# Shaping a minibinder for the phosphatase CheX

An exposed stretch of β-sheet poses a double chemical problem: its backbone needs well-aligned hydrogen-bond partners, while its side chains need neighbours of suitable shape and polarity. Here a 72-residue minibinder faces such a site, bordered by loops and a helix, on the CheY-P phosphatase CheX from Planctomycetota.

Target sequence: MDSSSITPFVQSTSNVFEMMLQLPVTVGKPELKKEPEPAHDVSGIIGLSGDIEGLVVVSFPTSTAERAVSLFTGETLEATNPDFADAIGELVNMISGGAKAQFEGKSIQISVPSVVVGTGHTVFGKKDMKGVTIPCSCDIGEFSVEVSMVEWVNATAA

Starting binder: MRIREPTPEEADEVRDYIRRNPPRVRPRDPLAIIELAVEETEDEIIRYIIIRVAADPDDPTRRMDIYILLRR

Here is the predicted structure of the unmutated complex.
């Protein structure tokens, strides 16, 4: 998996956390995903199409997600509240938009986010996607960014 | 991956599982479709939720699938 396809999402996640939540992010070592494994408790999911076909999952333990939502909205929302999922979706949408801006010279479409709340779920795309999990941490807790892509689809010739 | 539509009995089992131990799935795409699916393996039937969303928000005729694996 090419680092140029991963860096925009990791950088955007760091940017959004720092700008919107006032949280510097420590980015860990990317790990190749060999098998589907459970996400944390809360996932924001975006799909990629066009020159890149893939899936991005930002995944949080419940405690990290609740703290992030509290910082983002100024309100304490429990994970069962529909407004909690809406807040996670808005945060992930900002991450996707920031990442899209970094794919200069590529035609990439980004789906509207989907949010999954519940322990023990695993998120994946088609079986021919290869994935990398990037562990992240900040002052409110740990989380992860997972990027999965079909083996590089021939980008539109320049 | 050999994912197929569930039988009526399999679909009922998945819906019962979700009711008792829900991963709550909230697509923000207003045209999203949520479907149940199964994959038959040598040892077990694996159960999924599929979220079908517009791959491009400006072209709802093109869809992509997001798979949520359900574990017991």
């Amino acid at each position: 998996m090419d680092s140029s396809s991963i860096t925009p999402f990791v950088q955007s996640t760091s940017n959004v956390f720092e700008m919107m939540l006032q949280l510097p992010v420590t980015v860990g070592k990317p790990e190749l995903k060999k098998e589907p494994e459970p996400a944390h408790d809360v996932s924001g999911i975006i799909g990629l199409s066009g020159d890149i076909e893939g899936l991005v999952v930002v995944s949080f333990p419940t405690s990290t997600a609740e703290r992030a939502v509290s910082l983002f909205t100024g309100e304490t929302l429990e994970a069962t509240n529909p407004d909690f999922a809406d807040a996670i979706g808005e945060l992930v949408n900002m991450i996707s938009g920031g990442a899209k801006a970094q794919f200069e010279g590529k035609s990439i479409q980004i789906s509207v986010p989907s949010v999954v709340v519940g322990t023990g779920h695993t998120v994946f795309g088609k079986k021919d996607m290869k994935g990398v999990t990037i562990p992240c941490s900040c002052d409110i807790g740990e989380f992860s960014v997972e990027v999965s892509m079909v083996e590089w689809v021939n980008a539109t010739a320049a | 991956m050999r994912i197929r539509e569930p039988t009526p009995e399999e679909a009922d089992e998945v819906r019962d599982y979700i009711r008792r131990n829900p991963p709550r799935v909230r697509p923000r795409d207003p045209l999203a479709i949520i479907e149940l699916a199964v994959e038959e393996t040598e040892d077990e039937i694996i159960r999924y939720i599929i979220i079908r969303v517009a791959a491009d928000p400006d072209d709802p005729t093109r869809r992509m699938d997001i798979y949520i694996l359900l574990r017991r």

All structures and changes in binding below come from computation, not experiment. Each design is compared with the reference, the best design so far, and its edits carry forward only if it ranks better.

## M1Y

What does tyrosine do at the binder's N-terminus? Predicted affinity is essentially unchanged. M1 rests against target F124, whereas Y1 finds no lasting partner, suggesting that this terminal contact contributes little.

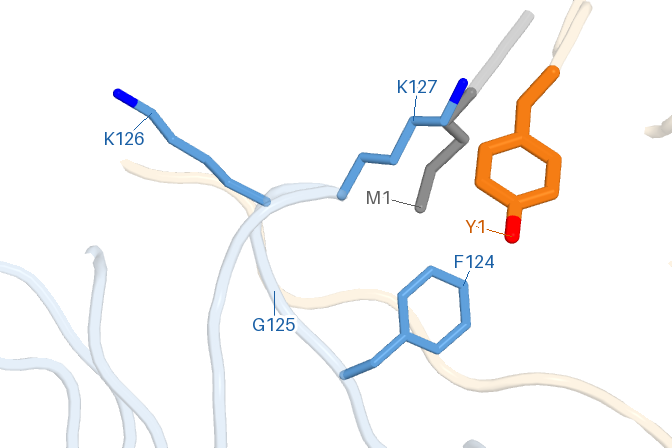
M1Y near target F124, G125, K126 and K127, with the old side chain gray, the new one orange and target residues blue. The close-ups each come from a single predicted structure, whose polar contacts are dashed; the text goes by what most predictions agree on, which may be fewer bonds.

## P22Q

What happens when loop residue P22 becomes glutamine? The design ranks about the same. Proline only grazes target V117 and G118, and glutamine grazes V117, so the interface hardly changes.

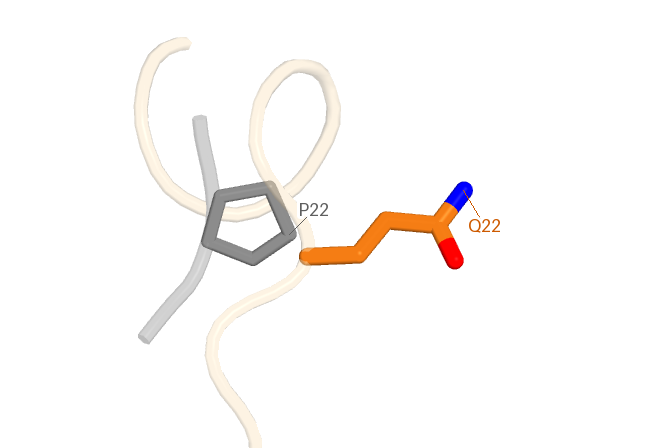
P22Q, with no target residue near enough to be drawn.

## P27Y and D56L

How do tyrosine in the first strand and leucine in a loop fare together? Predicted affinity decreases sharply. In the reference, P27 brushes target P113 and S114, and D56 lies against target Q109. The edited binder cannot be placed reliably, so contacts cannot show which edit is responsible.

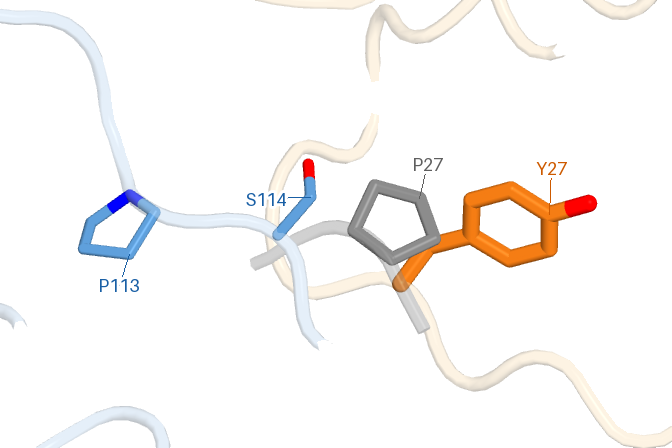
P27Y beside target P113 and S114.

## D29L

What follows when leucine replaces the loop aspartate D29? The design ranks far worse. D29 only skims target V112 and P113, yet with leucine no dependable binding arrangement emerges. Such light contacts do not explain the loss; aspartate may help shape the binder's own loop.

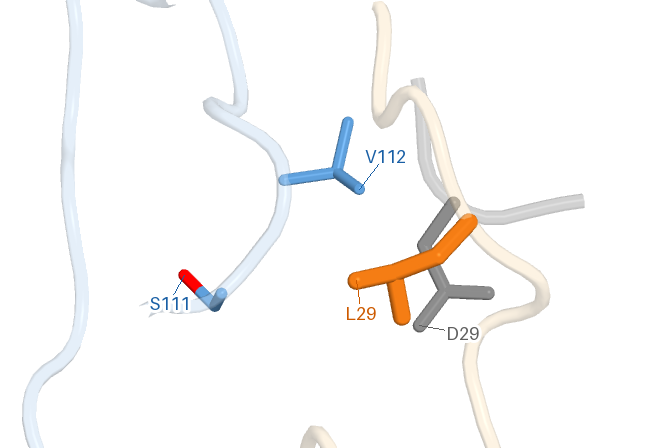
D29L near target S111 and V112.

## P27K and R28H

What if these neighbours become lysine and histidine? Predicted affinity is much lower. In the reference, P27 lightly touches the target, while R28 forms a salt bridge with target D86, hydrogen-bonds to the D86 and P113 backbones, and lies against G89 and P113. After the edits, the binder's placement is uncertain. Losing proline's rigidity may matter, but neither edit is isolated.

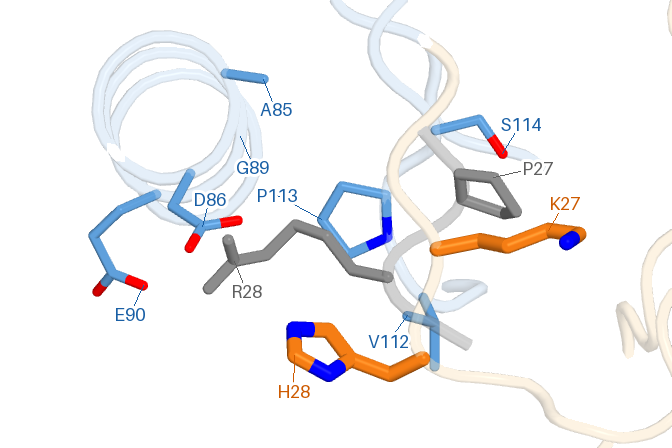
R28H and P27K with target D86, G89, P113 and S114.

## P23I

How does isoleucine compare with proline at loop position 23? Predicted affinity increases greatly, and this design becomes the reference. P23 merely brushes target V116, V117 and G118, whereas I23 settles against G118. Glycine leaves its backbone accessible, and a branched nonpolar side chain plausibly covers it well. Elsewhere, binder I68 gains contact with target H121, while binder V25 loses its packing against target V116.

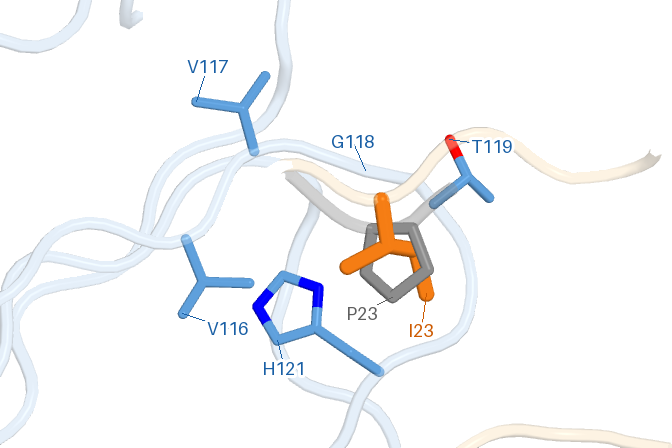
P23I beside target V116, V117, G118 and H121.

## R24E

What does reversing the charge at position 24 do? The ranking holds about level. Both residues pair with target V117 through the first strand's backbone, an interaction that needs no particular charge. Binder R28 gains contact with target E90, and binder R71 loses its packing against target G120.

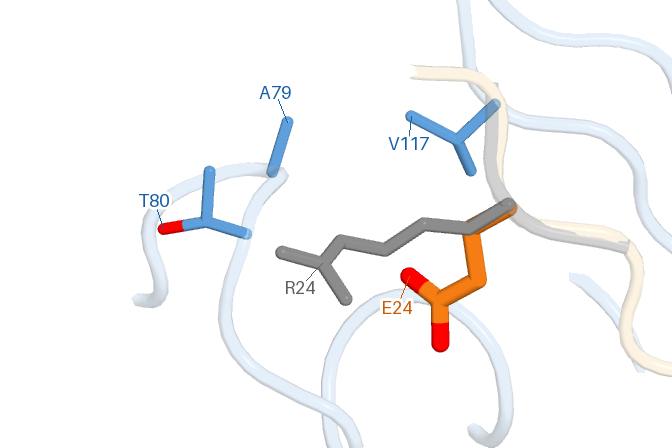
R24E near target A79, T80 and V117.

## R28H and V53Q

How does histidine at 28 fare alongside glutamine in the third strand? Predicted affinity stays about the same. H28 gives up the salt bridge but hydrogen-bonds to target D86, keeps the G89 and P113 contacts, and adds V112. Binder V53 only grazes target S111 and S114, whereas Q53 hydrogen-bonds to S114. Binder P57 and L69 lose packing against target I110 and T122, respectively, so gains and losses may cancel.

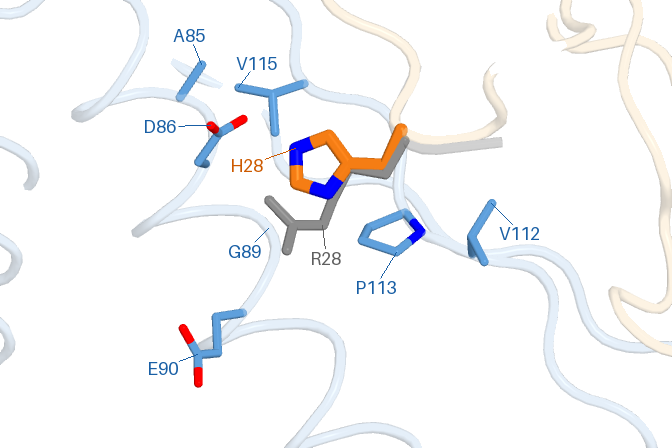
R28H among target D86, G89, V112 and P113.

## R28F and I34L

What about phenylalanine at 28 with leucine in the second strand? The design ranks roughly level with the reference. F28 cannot form arginine's salt bridge, but it lies against target D86, G89, V112 and P113 and retains the backbone bond to P113. Position 34 has no persistent target contact either way. Binder R24 gains a hydrogen bond to the target A79 backbone, and binder D29 meets target V112. These contacts may offset the lost charge pairing.

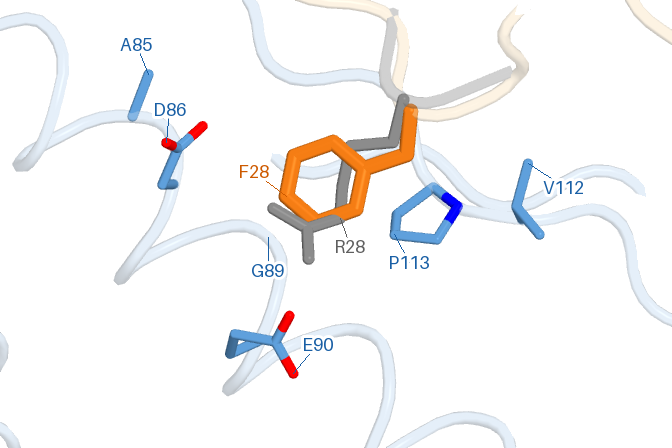
R28F among target D86, G89, V112 and P113.

## I23K and L69V

What comes of lysine at 23 and valine in the fourth strand? Predicted affinity decreases steeply. K23 rests on target P82 instead of G118, while binder R24 takes up contacts with target V117 and G118. V69 keeps the backbone bond to target T122 but shifts its packing from T122 to F124, and binder I68 loses target H121 and V123. Either edit could be unsettling the nonpolar packing here.

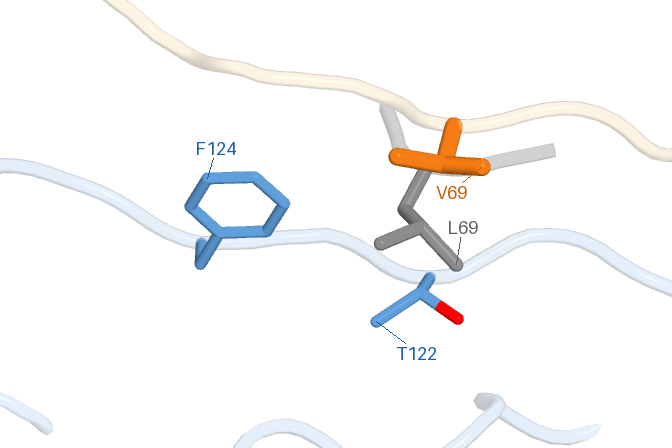
L69V beside target T122 and F124.

## A55R and M64E

How do a loop arginine and a fourth-strand glutamate fare? The design ranks worse. R55 keeps alanine's backbone hydrogen bond to target S49, packs against that residue and forms a salt bridge with target E53, but also approaches the positive target K126. M64 covers target G47, whereas E64 only skims that area. Charge repulsion or lost nonpolar cover may outweigh the new salt bridge.

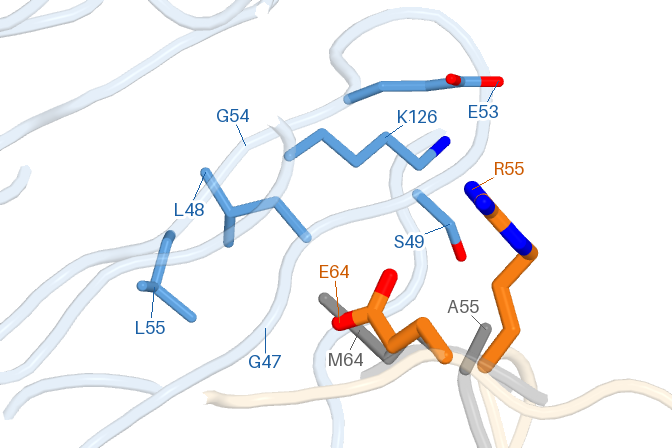
A55R and M64E with target G47, S49, E53 and K126.

## I68E

What happens with glutamate at position 68 in the fourth strand? Predicted affinity is far lower. I68 nestles against target V116, H121 and V123, which E68 scarcely touches. A carboxylate is costly to strip of water and probably suits this largely nonpolar patch poorly. Binder R71 also loses its hold on target G120, as does binder P57 on target I110.

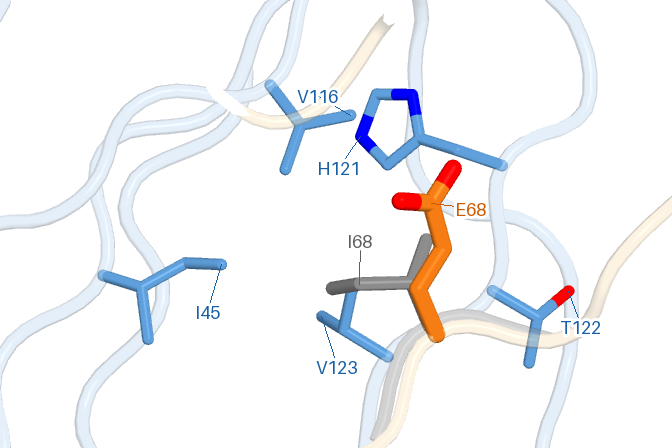
I68E facing target I45, V116, H121 and V123.

## R26F and P27G

What do phenylalanine and glycine do in the first strand? Predicted affinity decreases. F26 keeps arginine's contact with target A85 and backbone bond to V115, adding P82 and V117. G27, like proline, only brushes target P113 and S114. However, binder R28 loses its packing against target G89 and P113 and its backbone bond to P113. Glycine's flexibility may loosen this segment, though the edits are not separated.

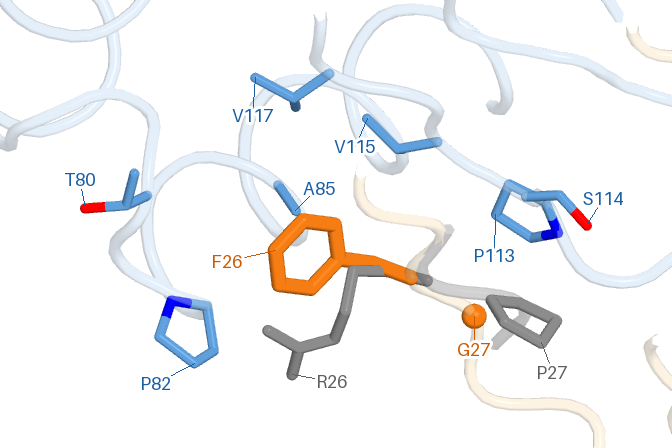
R26F and P27G with target P82, A85, P113 and V115.

## I23F and L69E

How does phenylalanine at 23 combine with glutamate at 69? The ranking barely moves. F23 keeps isoleucine's contact with target G118 and also reaches V116 and H121, consistent with a nonpolar preference here. E69 preserves leucine's backbone bond and packing with target T122. Binder E39 gains a salt bridge to target K127, yet the added contacts bring no clear net benefit.

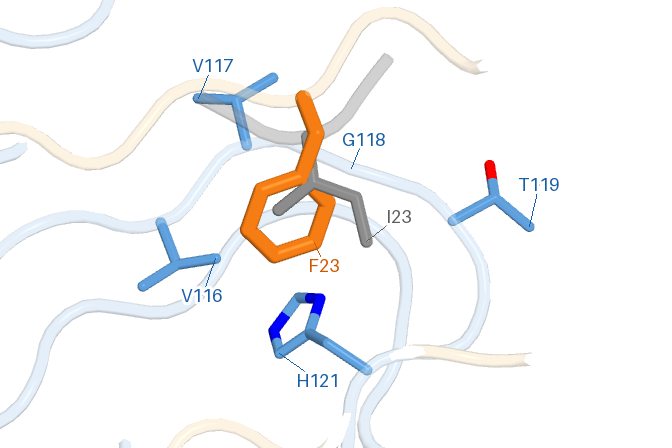
I23F beside target V116, G118 and H121.

## A55P

What if the loop alanine A55 becomes proline? This design ranks worse. A55 hydrogen-bonds through its backbone to target S49; P55 touches S49 and S111 but lacks that bond. Proline has no amide hydrogen and restricts backbone shape, either of which could explain this. Binder P57 also loses target I110, and binder R71 its backbone bond to target G120.

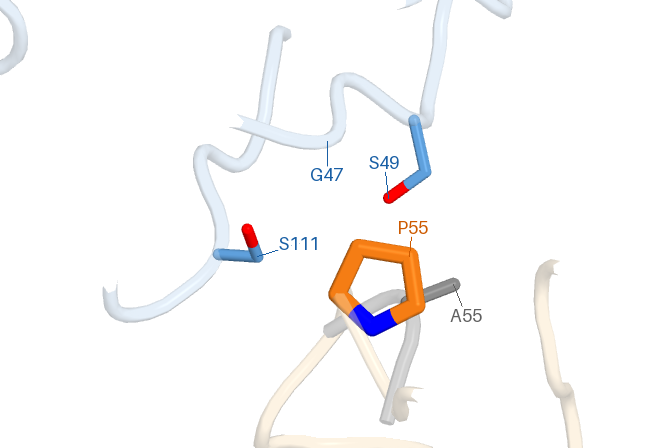
A55P near target G47, S49 and S111.

## D29E and P57D

How do these acidic loop edits fare? Predicted affinity is lower. P57 fits against target I110, S111 and V112, while D57 only grazes the nonpolar I110 and V112, probably poor partners for its charge. E29 loses aspartate's faint contacts, and binder R28 loses its hydrogen bonds to the target D86 and P113 backbones and its contact with G89. Either edit may contribute.

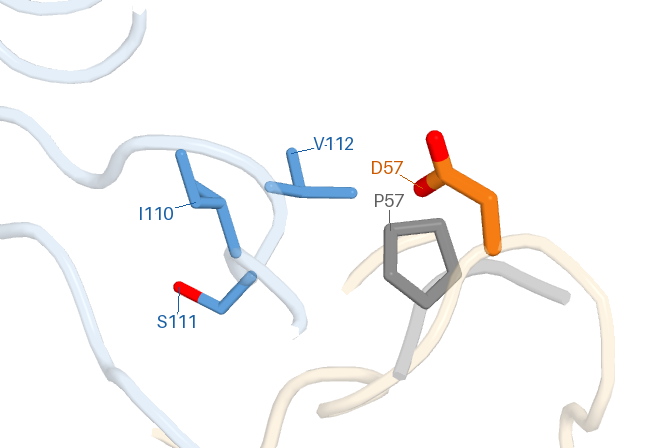
P57D beside target I110, S111 and V112.

## R28I

What does isoleucine alone do at position 28? Predicted affinity decreases. I28 retains the backbone bond to target P113 and touches D86, V112 and P113, but loses arginine's polar bonds to D86 and its contact with G89. The level-ranking histidine and phenylalanine designs also lack the salt bridge yet reach G89, so reach may matter more than charge, although both carry another edit.

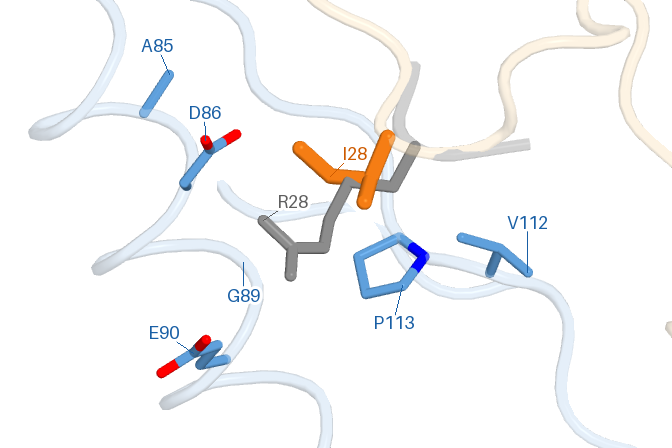
R28I with target D86, G89, V112 and P113.

## E44G and L69M

What follows from glycine in the third strand and methionine at 69? Predicted affinity is higher, and both edits carry forward. Binder position 44 makes no stable target contact before or after. M69 keeps leucine's backbone bond and packing with target T122 and also reaches F124. Flexible, sulfur-containing methionine often suits aromatic rings, which may explain the gain, but a contribution from E44G cannot be excluded.

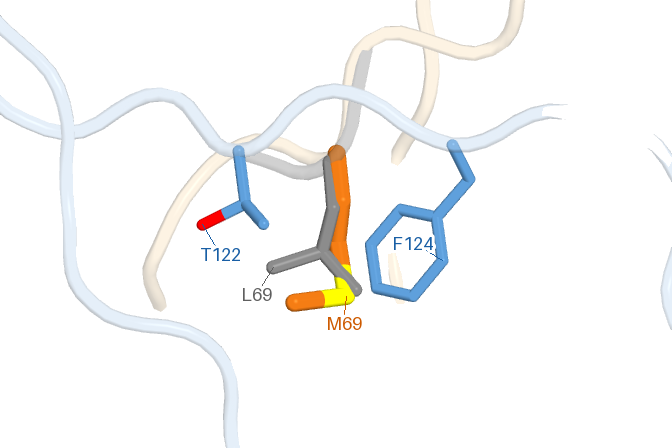
L69M beside target T122 and F124.

## P23I, E44G and L69M together

The best design overall carries these three edits and ranks far better than the starting binder.

Final binder: MRIREPTPEEADEVRDYIRRNPIRVRPRDPLAIIELAVEETEDGIIRYIIIRVAADPDDPTRRMDIYIMLRR

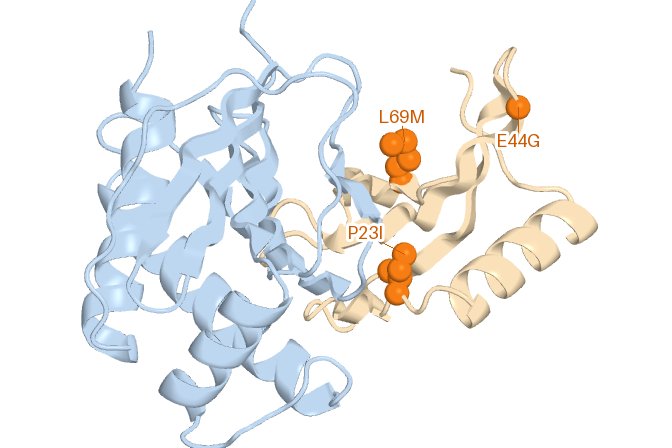
The whole final complex, with the target pale blue, the binder pale orange and side chains that differ from the start as orange spheres.

## What CheX wants from a binder

The predictions favor backbone pairing along two binder segments: R24, R26 and R28 with target V117, V115 and P113, and Y67, M69 and R71 with target F124, T122 and G120.

Around this framework, they favor nonpolar side chains: isoleucine or perhaps phenylalanine at 23 over target G118, and isoleucine at 68 against target V116, H121 and V123. The best design also sets M69 against target F124, P57 against target I110 and V112, M64 over target G47, and I66 against target I45 and L55. Binder position 28 appears to need a side chain spanning target D86, G89 and P113, as arginine, histidine or phenylalanine can.

The predictions argue against glutamate at binder position 68, proline at 55, leucine at 29 and isoleucine at 28. Replacing P27 or placing charge at 23, 57 or 64 also looks unfavorable, though that evidence comes only from paired edits.